The target is a YhbY family RNA-binding protein from Erysipelothrix, and the chain shown may be only one domain of it. The site considered here joins two stretches of the target: the loop K25 to T29 running into a helix with D30 and L33, and the loop P55 to T57 followed by a helix with D60, Q63, V64, D67 and Q68. It offers three acidic side chains (D30, D60, D67) beside nonpolar ones such as I28, V56 and V64.

Target sequence: MLSNADKKKLRSIAHEEKAIVQIGKNGITDTVLESFENALLAHNLVKINLLKSAPVTTDDVAQVLVDQFSVDVISNVGRVLIVYRYNKEGRIII

The binder is a 63-residue minibinder with three helices. Helix 2 supplies most of the contacts, helix 3 adds W52, and the last residue, Q63, reaches the target's K25.

Starting binder sequence: MLEDVRRRYLRIVAEAPSPRRLYVQILILIGDVKREGDPDDPEVRQSIRDLWAAADAAVEAMQ

Structure prediction before any mutation:
């Protein structure tokens, strides 16, 4: 659904968002997934920050989140992943 | 663990090229089981617990 132009607009919006979900040495745990889902429902644009201790990459995380939550990857640069899911009642509608 | 889930898990173990890829594939299977199964079915819940235990073991092996 998202075009490259839509992704560019969302990345601009995400610049003003704080990191919402962090992934550390334990990787993607059930608690991390719960926190992510809560953030996604509340904000529909979520930033994920991987600490250096994380045993996975942003590509790994993106694969899991796309599969489990049907999100679009907006940005995957360094240790920061930004994802979006359309929600008609969400704060950010594209 | 449900027999179908066990079979899918064993295929993942056989095909994963690294502990990190194994871990990611286990997480994907957890998501699939959650989506496909009845959340009130105790065998579905047990399958998910078994898969989380396998995922935890894979993370430990990477460290």
């Amino acid at each position: 659904m998202l075009s490259n132009a839509d992704k560019k607009k969302l990345r601009s919006i995400a610049h003003e968002e704080k990191a919402i979900v962090q992934i550390g040495k334990n990787g993607i745990t059930d608690t991390v997934l719960e926190s992510f889902e809560n953030a996604l429902l509340a904000h529909n644009l979520v930033k994920i920050n991987l600490l250096k201790s994380a045993p996975v990459t942003t590509d790994d995380v993106a694969q899991v989140l796309v599969d489990q939550f049907s999100v679009d990857v907006i940005s995957n640069v360094g240790r920061v992943l930004i994802v979006y899911r359309y929600n008609k009642e969400g704060r950010i509608i594209i | 663990m449900l027999e179908d889930v066990r079979r899918r898990y064993l295929r993942i173990v056989a095909e994963a090229p690294s502990p990190r890829r194994l871990y990611v594939q286990i997480l994907i299977l957890i998501g699939d089981v959650k989506r496909e199964g009845d959340p009130d079915d105790p065998e579905v819940r047990q399958s998910i617990r078994d898969l989380w235990a396998a995922a935890d073991a894979a993370v430990e092996a990477m460290q």

Every structure and every binding outcome below comes from a prediction model, not from an experiment. Each variant is compared with the reference, meaning the best design so far.

## Variant 1: Y23K

Can you tell me, please, whether binding to the target gets worse or better with the Y23K variant?

Result: Much worse, most likely, so the starting design stays the reference. Y23 sits on the binder's helix 2, where its side chain hydrogen-bonds to the backbone of the target's I28 and its ring rests against V56. With K23 the model settles on no trustworthy bound arrangement, so there are no new contacts to read. A likely reason is that lysine brings a charge but no aromatic ring to lay against nonpolar V56.

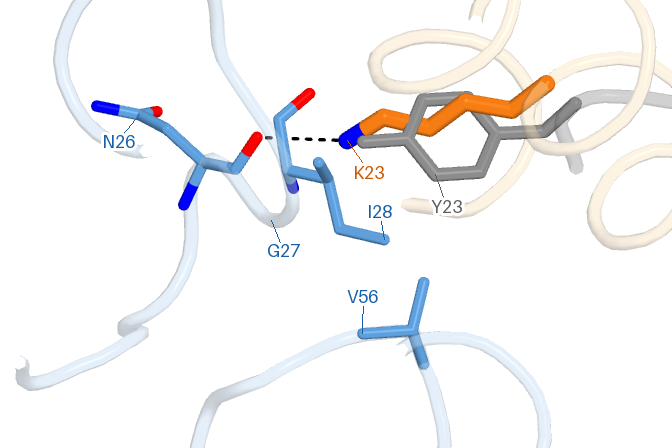
Y23K close-up, with the old side chain in gray, the new one in orange and the target's N26, G27, I28 and V56 in blue. In every panel, a dashed line is a polar contact in that particular model; the text follows the consensus of the predictions, so the two can differ.

## Variant 2: V24E

Please excuse the basic question, but what does V24E do to affinity for the target?

Result: It is predicted to reduce it sharply, and the reference is unchanged. V24 is the next residue along helix 2, and its small nonpolar side chain lies against the target's D60. The model finds no reliable bound arrangement for E24. The mutation puts a polar, negatively charged group where a nonpolar one sat beside an acid, so poor polarity and repulsion from D60 probably both count against it.

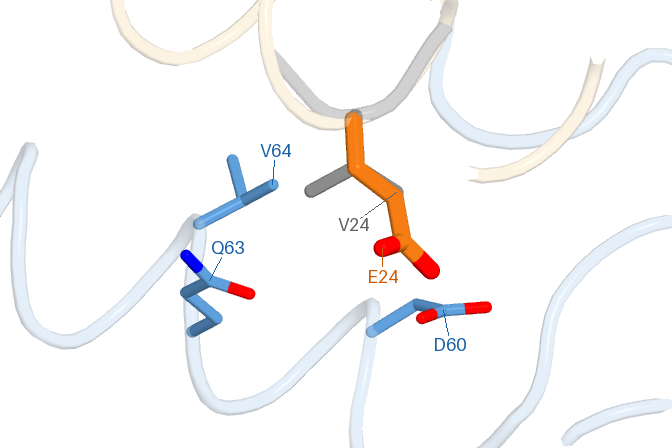
V24E laid onto the earlier design's pose, with the target's D60, Q63 and V64.

## Variant 3: Y23M

I need a binder at least as good as the reference. Does the Y23M variant clear that bar?

Result: No, it is predicted to fall short, and the reference stays. At this helix 2 position, M23 still covers the target's V56, as Y23 did, but the hydrogen bond to the backbone of I28 is gone. The binder's K34 also loses its salt bridge with the target's D30 in this model. Methionine is nonpolar and has no hydroxyl group, so it can plausibly replace only half of what tyrosine does here.

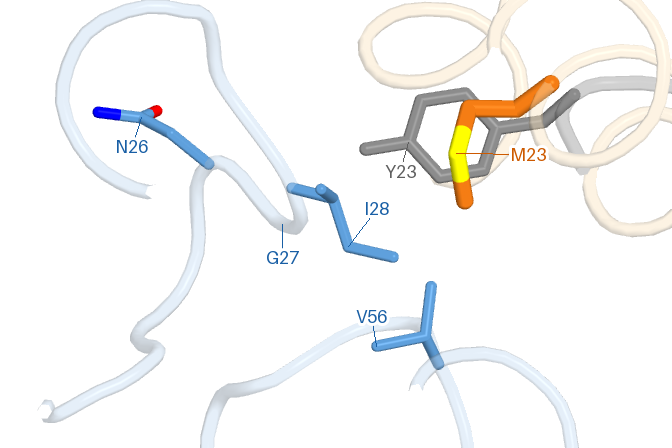
Y23M close-up, with the target's N26, G27, I28 and V56.

## Variant 4: L2A

Does L2A make this binder stickier to the target?

Result: Yes, stickier, according to the prediction, and L2A becomes the new reference. Residue 2 lies in the loop at the start of the binder. Neither L2 nor A2 holds a steady contact with the target, and the one recorded change elsewhere is a loss, the salt bridge from the binder's K34 to the target's D30. The contacts therefore don't explain the gain. The mutation does trim a sizeable nonpolar side chain to a small one, but how that would help is not visible.

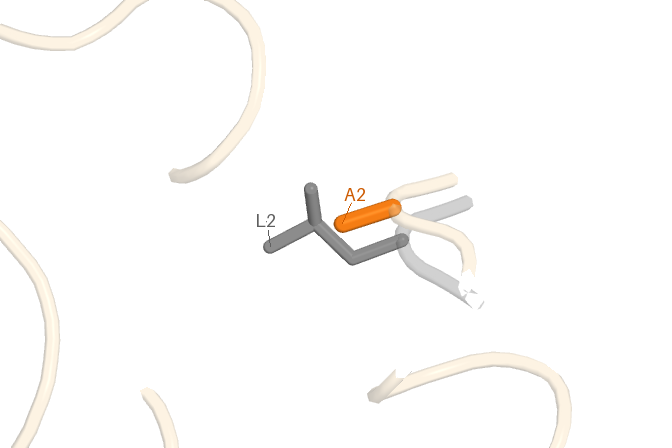
L2A close-up, with no target residue near enough to be drawn.

## Variant 5: V24N

Can you tell me, please, whether binding to the target gets worse or better with the V24N variant?

Result: Much worse, most likely, and the L2A design remains the reference. V24 again starts out against the target's D60, and again the model gives no dependable bound arrangement once it is replaced. Asparagine is close to valine in size and carries no charge, so repulsion cannot be the whole story at this position. What N24 shares with the earlier E24 is polarity, which suggests that this spot on helix 2 needs a nonpolar side chain.

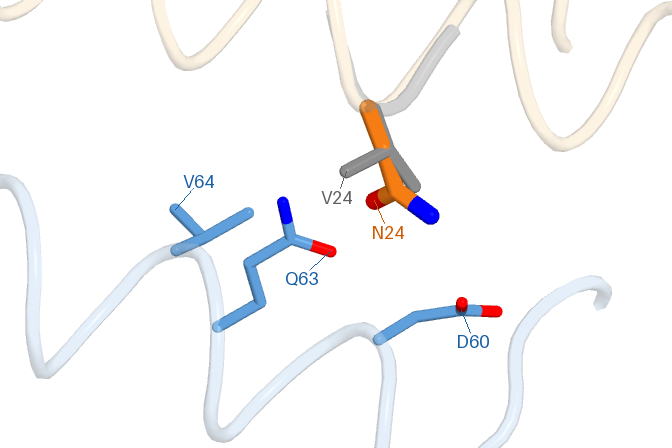
V24N laid onto the earlier design's pose, with the target's D60, Q63 and V64.

## Variant 6: D32R

Please excuse the basic question, but what does D32R do to affinity for the target?

Result: It is predicted to raise it, and the design carrying L2A and D32R is the new reference. D32 is on helix 2, with its negative charge close to the target's D67, also negative. R32 makes no steady contact in this model, so the gain can't be credited to a new bond. The likelier reason is that an unfavorable pairing of like charges has been removed and replaced by a positive charge facing an acid.

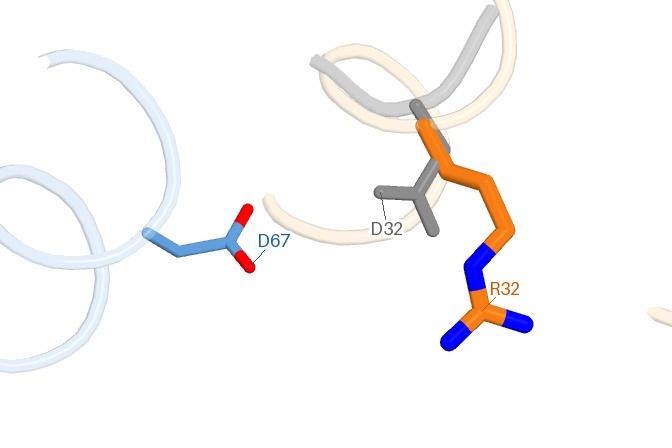
D32R close-up, with the target's D67.

## Variant 7: M62W

I need a binder at least as good as the reference. Does the M62W variant clear that bar?

Result: No, it is expected to fall far short, so the reference stands. M62 is near the end of helix 3 and lies against the target's P55; W62 does the same. Elsewhere the binder's I28 gains contact with V64 and R32 gains a salt bridge with D67, while V59 loses its contact with N26. Tryptophan is much bulkier than methionine, so it may upset the fit around V59, though the contacts alone don't account for so large a drop.

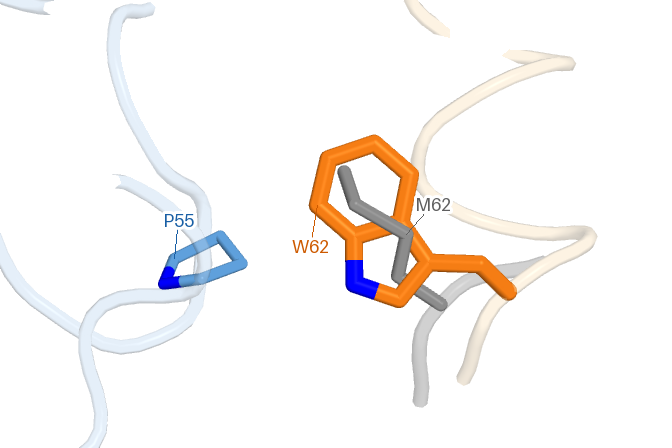
M62W close-up, with the target's P55.

## Variant 8: R11E

Does R11E make this binder stickier to the target?

Result: No, less sticky, by the model's estimate, and the reference is kept. R11 is on helix 1, and neither it nor E11 steadily touches the target. No other contact change is recorded, so the interface offers no direct explanation. One possibility is charge acting at a distance: the mutation swaps a positive side chain for a negative one, and the target's site is rich in acids.

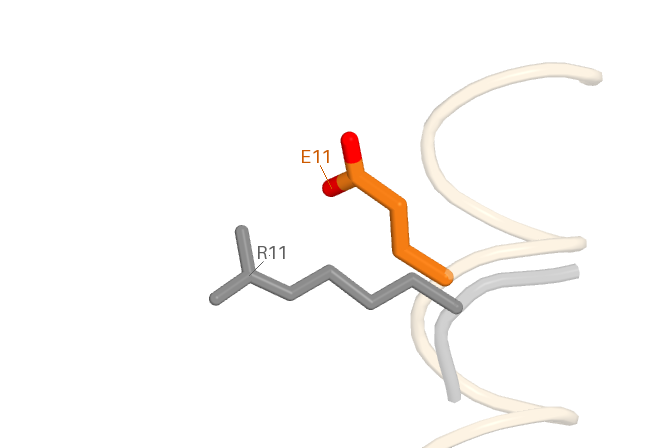
R11E close-up, with no target residue near enough to be drawn.

## Variant 9: Q63E

Can you tell me, please, whether binding to the target gets worse or better with the Q63E variant?

Result: Worse, most likely, and the reference doesn't change. This is the binder's Q63, its last residue, not the Q63 of the target. Its side chain hydrogen-bonds to the backbone of the target's K25. E63 holds no steady contact, and the binder's V59 also loses its contact with N26. Glutamate is nearly the same size as glutamine, so the added negative charge is the probable culprit, even with a lysine nearby.

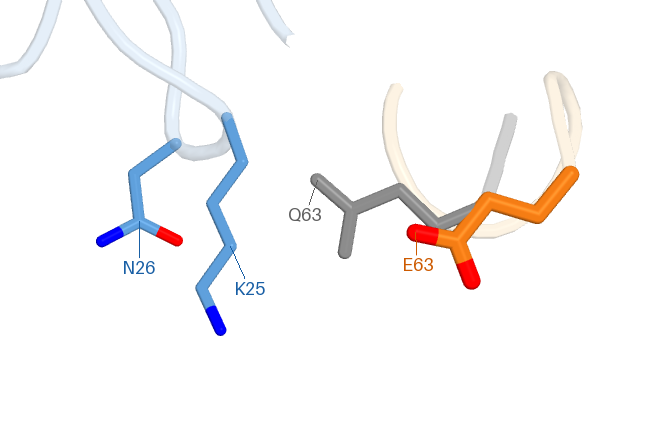
Q63E close-up, with the target's K25 and N26.

## Variant 10: R21H

Please excuse the basic question, but what does R21H do to affinity for the target?

Result: It is predicted to reduce it severely, and the reference stays. R21, on helix 2, does two jobs: a salt bridge with the target's D60 and a hydrogen bond to the target's Q63. H21 does neither in the model. Histidine is shorter than arginine and often uncharged, so it is a weak substitute where reach and a lasting positive charge seem to matter.

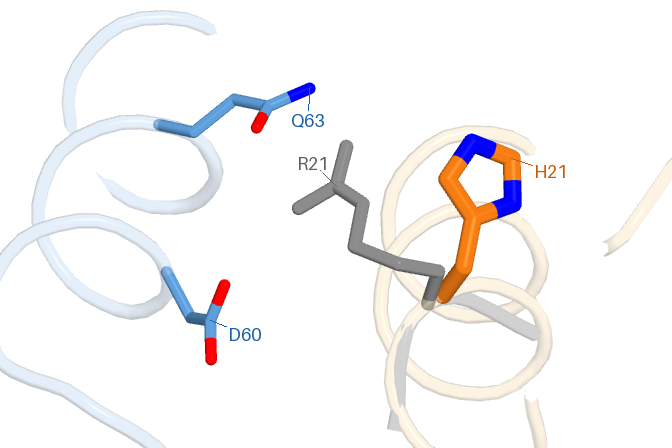
R21H close-up, with the target's D60 and Q63.

## Variant 11: R20Q

I need a binder at least as good as the reference. Does the R20Q variant clear that bar?

Result: No, it is predicted to fall far short, and the reference is unchanged. R20 sits beside R21 on helix 2, lying against the target's D60 and forming a salt bridge with it. Q20 keeps a hydrogen bond to D60 but loses the salt bridge. Glutamine is polar but uncharged, so the result suggests that a hydrogen bond alone doesn't make up for the missing positive charge.

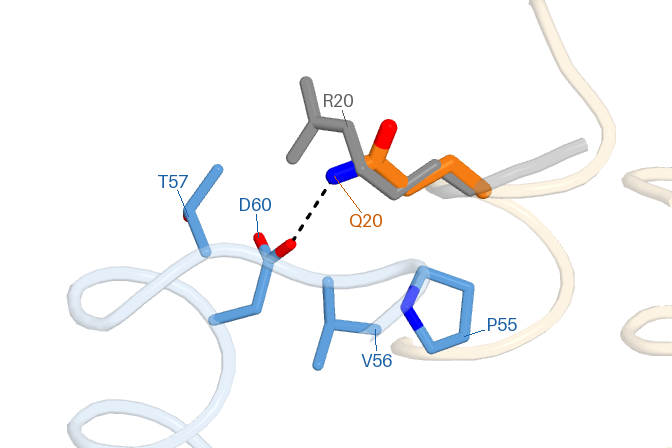
R20Q close-up, with the target's P55, V56, T57 and D60.

## Variant 12: I28M

Does I28M make this binder stickier to the target?

Result: No, about equally sticky, the model predicts, and the reference is retained. I28 of the binder is on helix 2 and lies against the target's Q63 and D67. M28 keeps both contacts and adds V64. Both side chains are nonpolar and similar in size, which probably explains why one can stand in for the other. The extra contact brings no predicted gain.

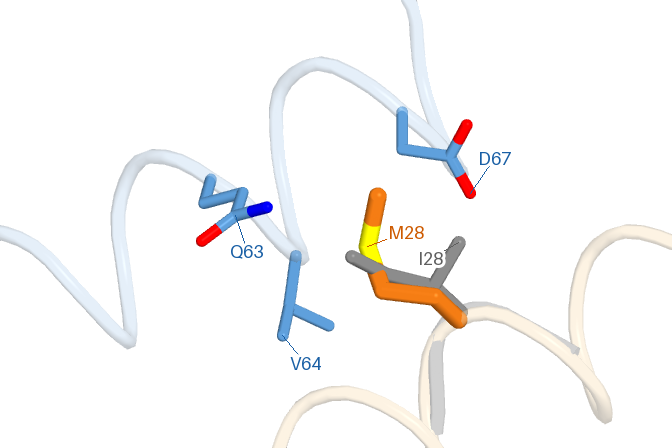
I28M close-up, with the target's Q63, V64 and D67.

## Variant 13: R20P

Can you tell me, please, whether binding to the target gets worse or better with the R20P variant?

Result: Much worse, most likely, and the reference stays. P20 loses everything R20 had with the target's D60. Nearby, the binder's R21 loses its hydrogen bond to the target's Q63, while Y23 gains contact with I28. Like Q20 before it, P20 has no positive charge to offer D60. Proline also fits poorly within helices, which may add to the harm.

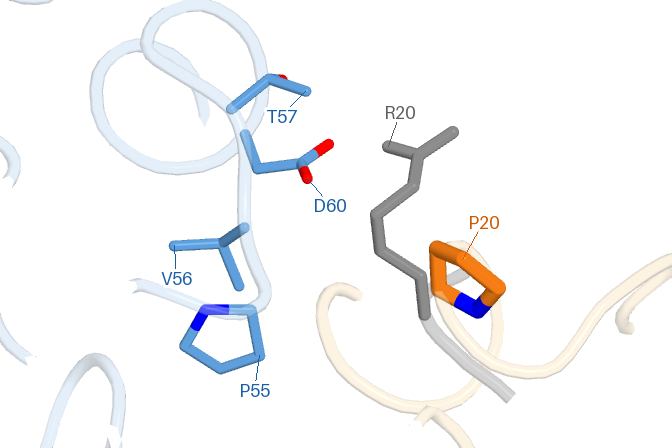
R20P close-up, with the target's P55, V56, T57 and D60.

## Variant 14: R35V

Please excuse the basic question, but what does R35V do to affinity for the target?

Result: It is predicted to leave it about where it was, and the reference is kept. R35, on helix 2, has a salt bridge with the target's D67 and a hydrogen bond to its backbone. V35 has no steady contact, and the binder's I28 also loses D67. However, R32 now forms a salt bridge with D67, so one arginine may be covering for the other.

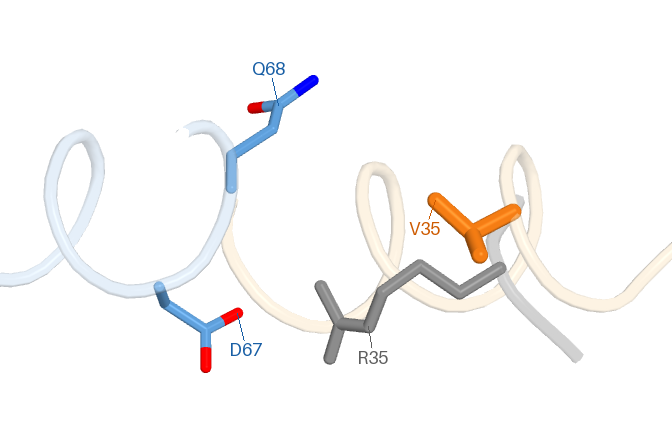
R35V close-up, with the target's D67 and Q68.

## Variant 15: V59S

I need a binder at least as good as the reference. Does the V59S variant clear that bar?

Result: No, the prediction puts it far short, and the reference stands. V59, on helix 3, rests against the target's N26. S59 doesn't, and the hydrogen bond from the binder's Q63 to the backbone of K25 disappears too. I28 gains V64 and R32 gains a salt bridge with D67, yet neither rescues the design. Serine is smaller and more polar than valine, so it probably leaves this end of the interface poorly filled.

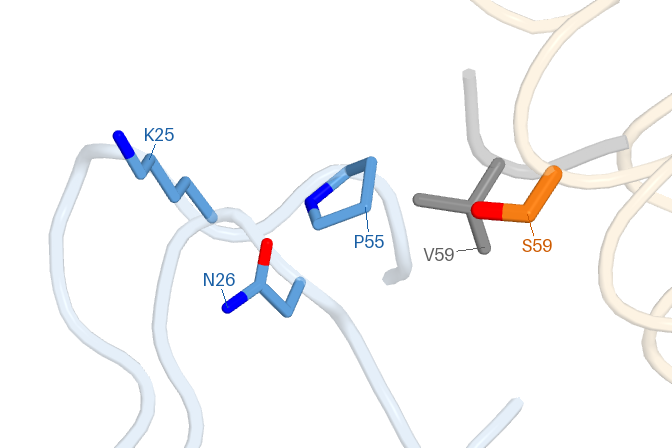
V59S close-up, with the target's K25, N26 and P55.

## Variant 16: A58L

Does A58L make this binder stickier to the target?

Result: Yes, stickier, by prediction, and this design becomes the reference. Residue 58 is on helix 3, and neither A58 nor L58 steadily touches the target. Elsewhere I28 gains V64 and R32 gains a salt bridge with D67, while M62 loses P55. Those same two gains accompany the failed M62W and V59S variants, so they can't explain the improvement by themselves. The larger nonpolar side chain may act within the binder, but the contacts don't show it.

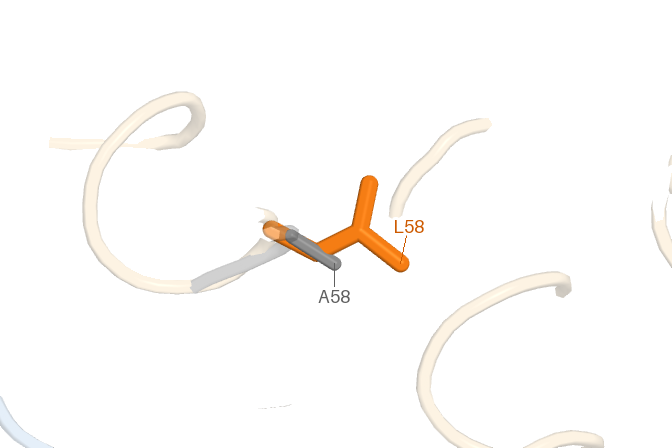
A58L close-up, with no target residue near enough to be drawn.

## What this target asks of a binder

The best design overall carries L2A, D32R and A58L, and is predicted to bind far better than the starting one.

Final binder sequence: MAEDVRRRYLRIVAEAPSPRRLYVQILILIGRVKREGDPDDPEVRQSIRDLWAAADALVEAMQ

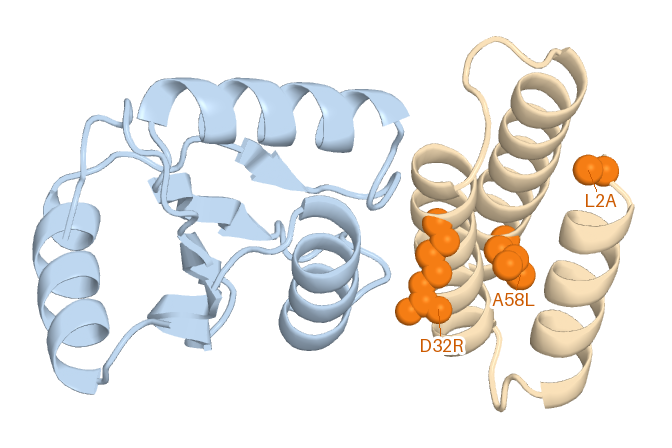
The whole final complex, with the target in pale blue, the binder in pale orange and the side chains that differ from the start as orange spheres.

The predictions favor a helix that sets positive charge against the target's acids. Arginine at 20 and 21 looks essential for D60, since every replacement tried there is expected to fail badly. Near D67 a negative residue at 32 is best avoided, and arginine does better; R35 touches D67 too, but appears dispensable while R32 is present.

Between these charges the site wants specific nonpolar and aromatic groups. Position 23 favors tyrosine, which covers V56 and bonds to the backbone of I28. Position 24 needs a nonpolar side chain, as both polar choices fail. Position 28 accepts isoleucine or methionine. On helix 3, valine suits 59 better than serine, and tryptophan at 62 is best avoided. At the end of the chain, neutral glutamine is preferred to glutamate.

L27, K34 and W52 also make contacts in the final model, but no mutation tests them. The gains from L2A and A58L, away from the target, remain unexplained, so they are better treated as observations than as rules.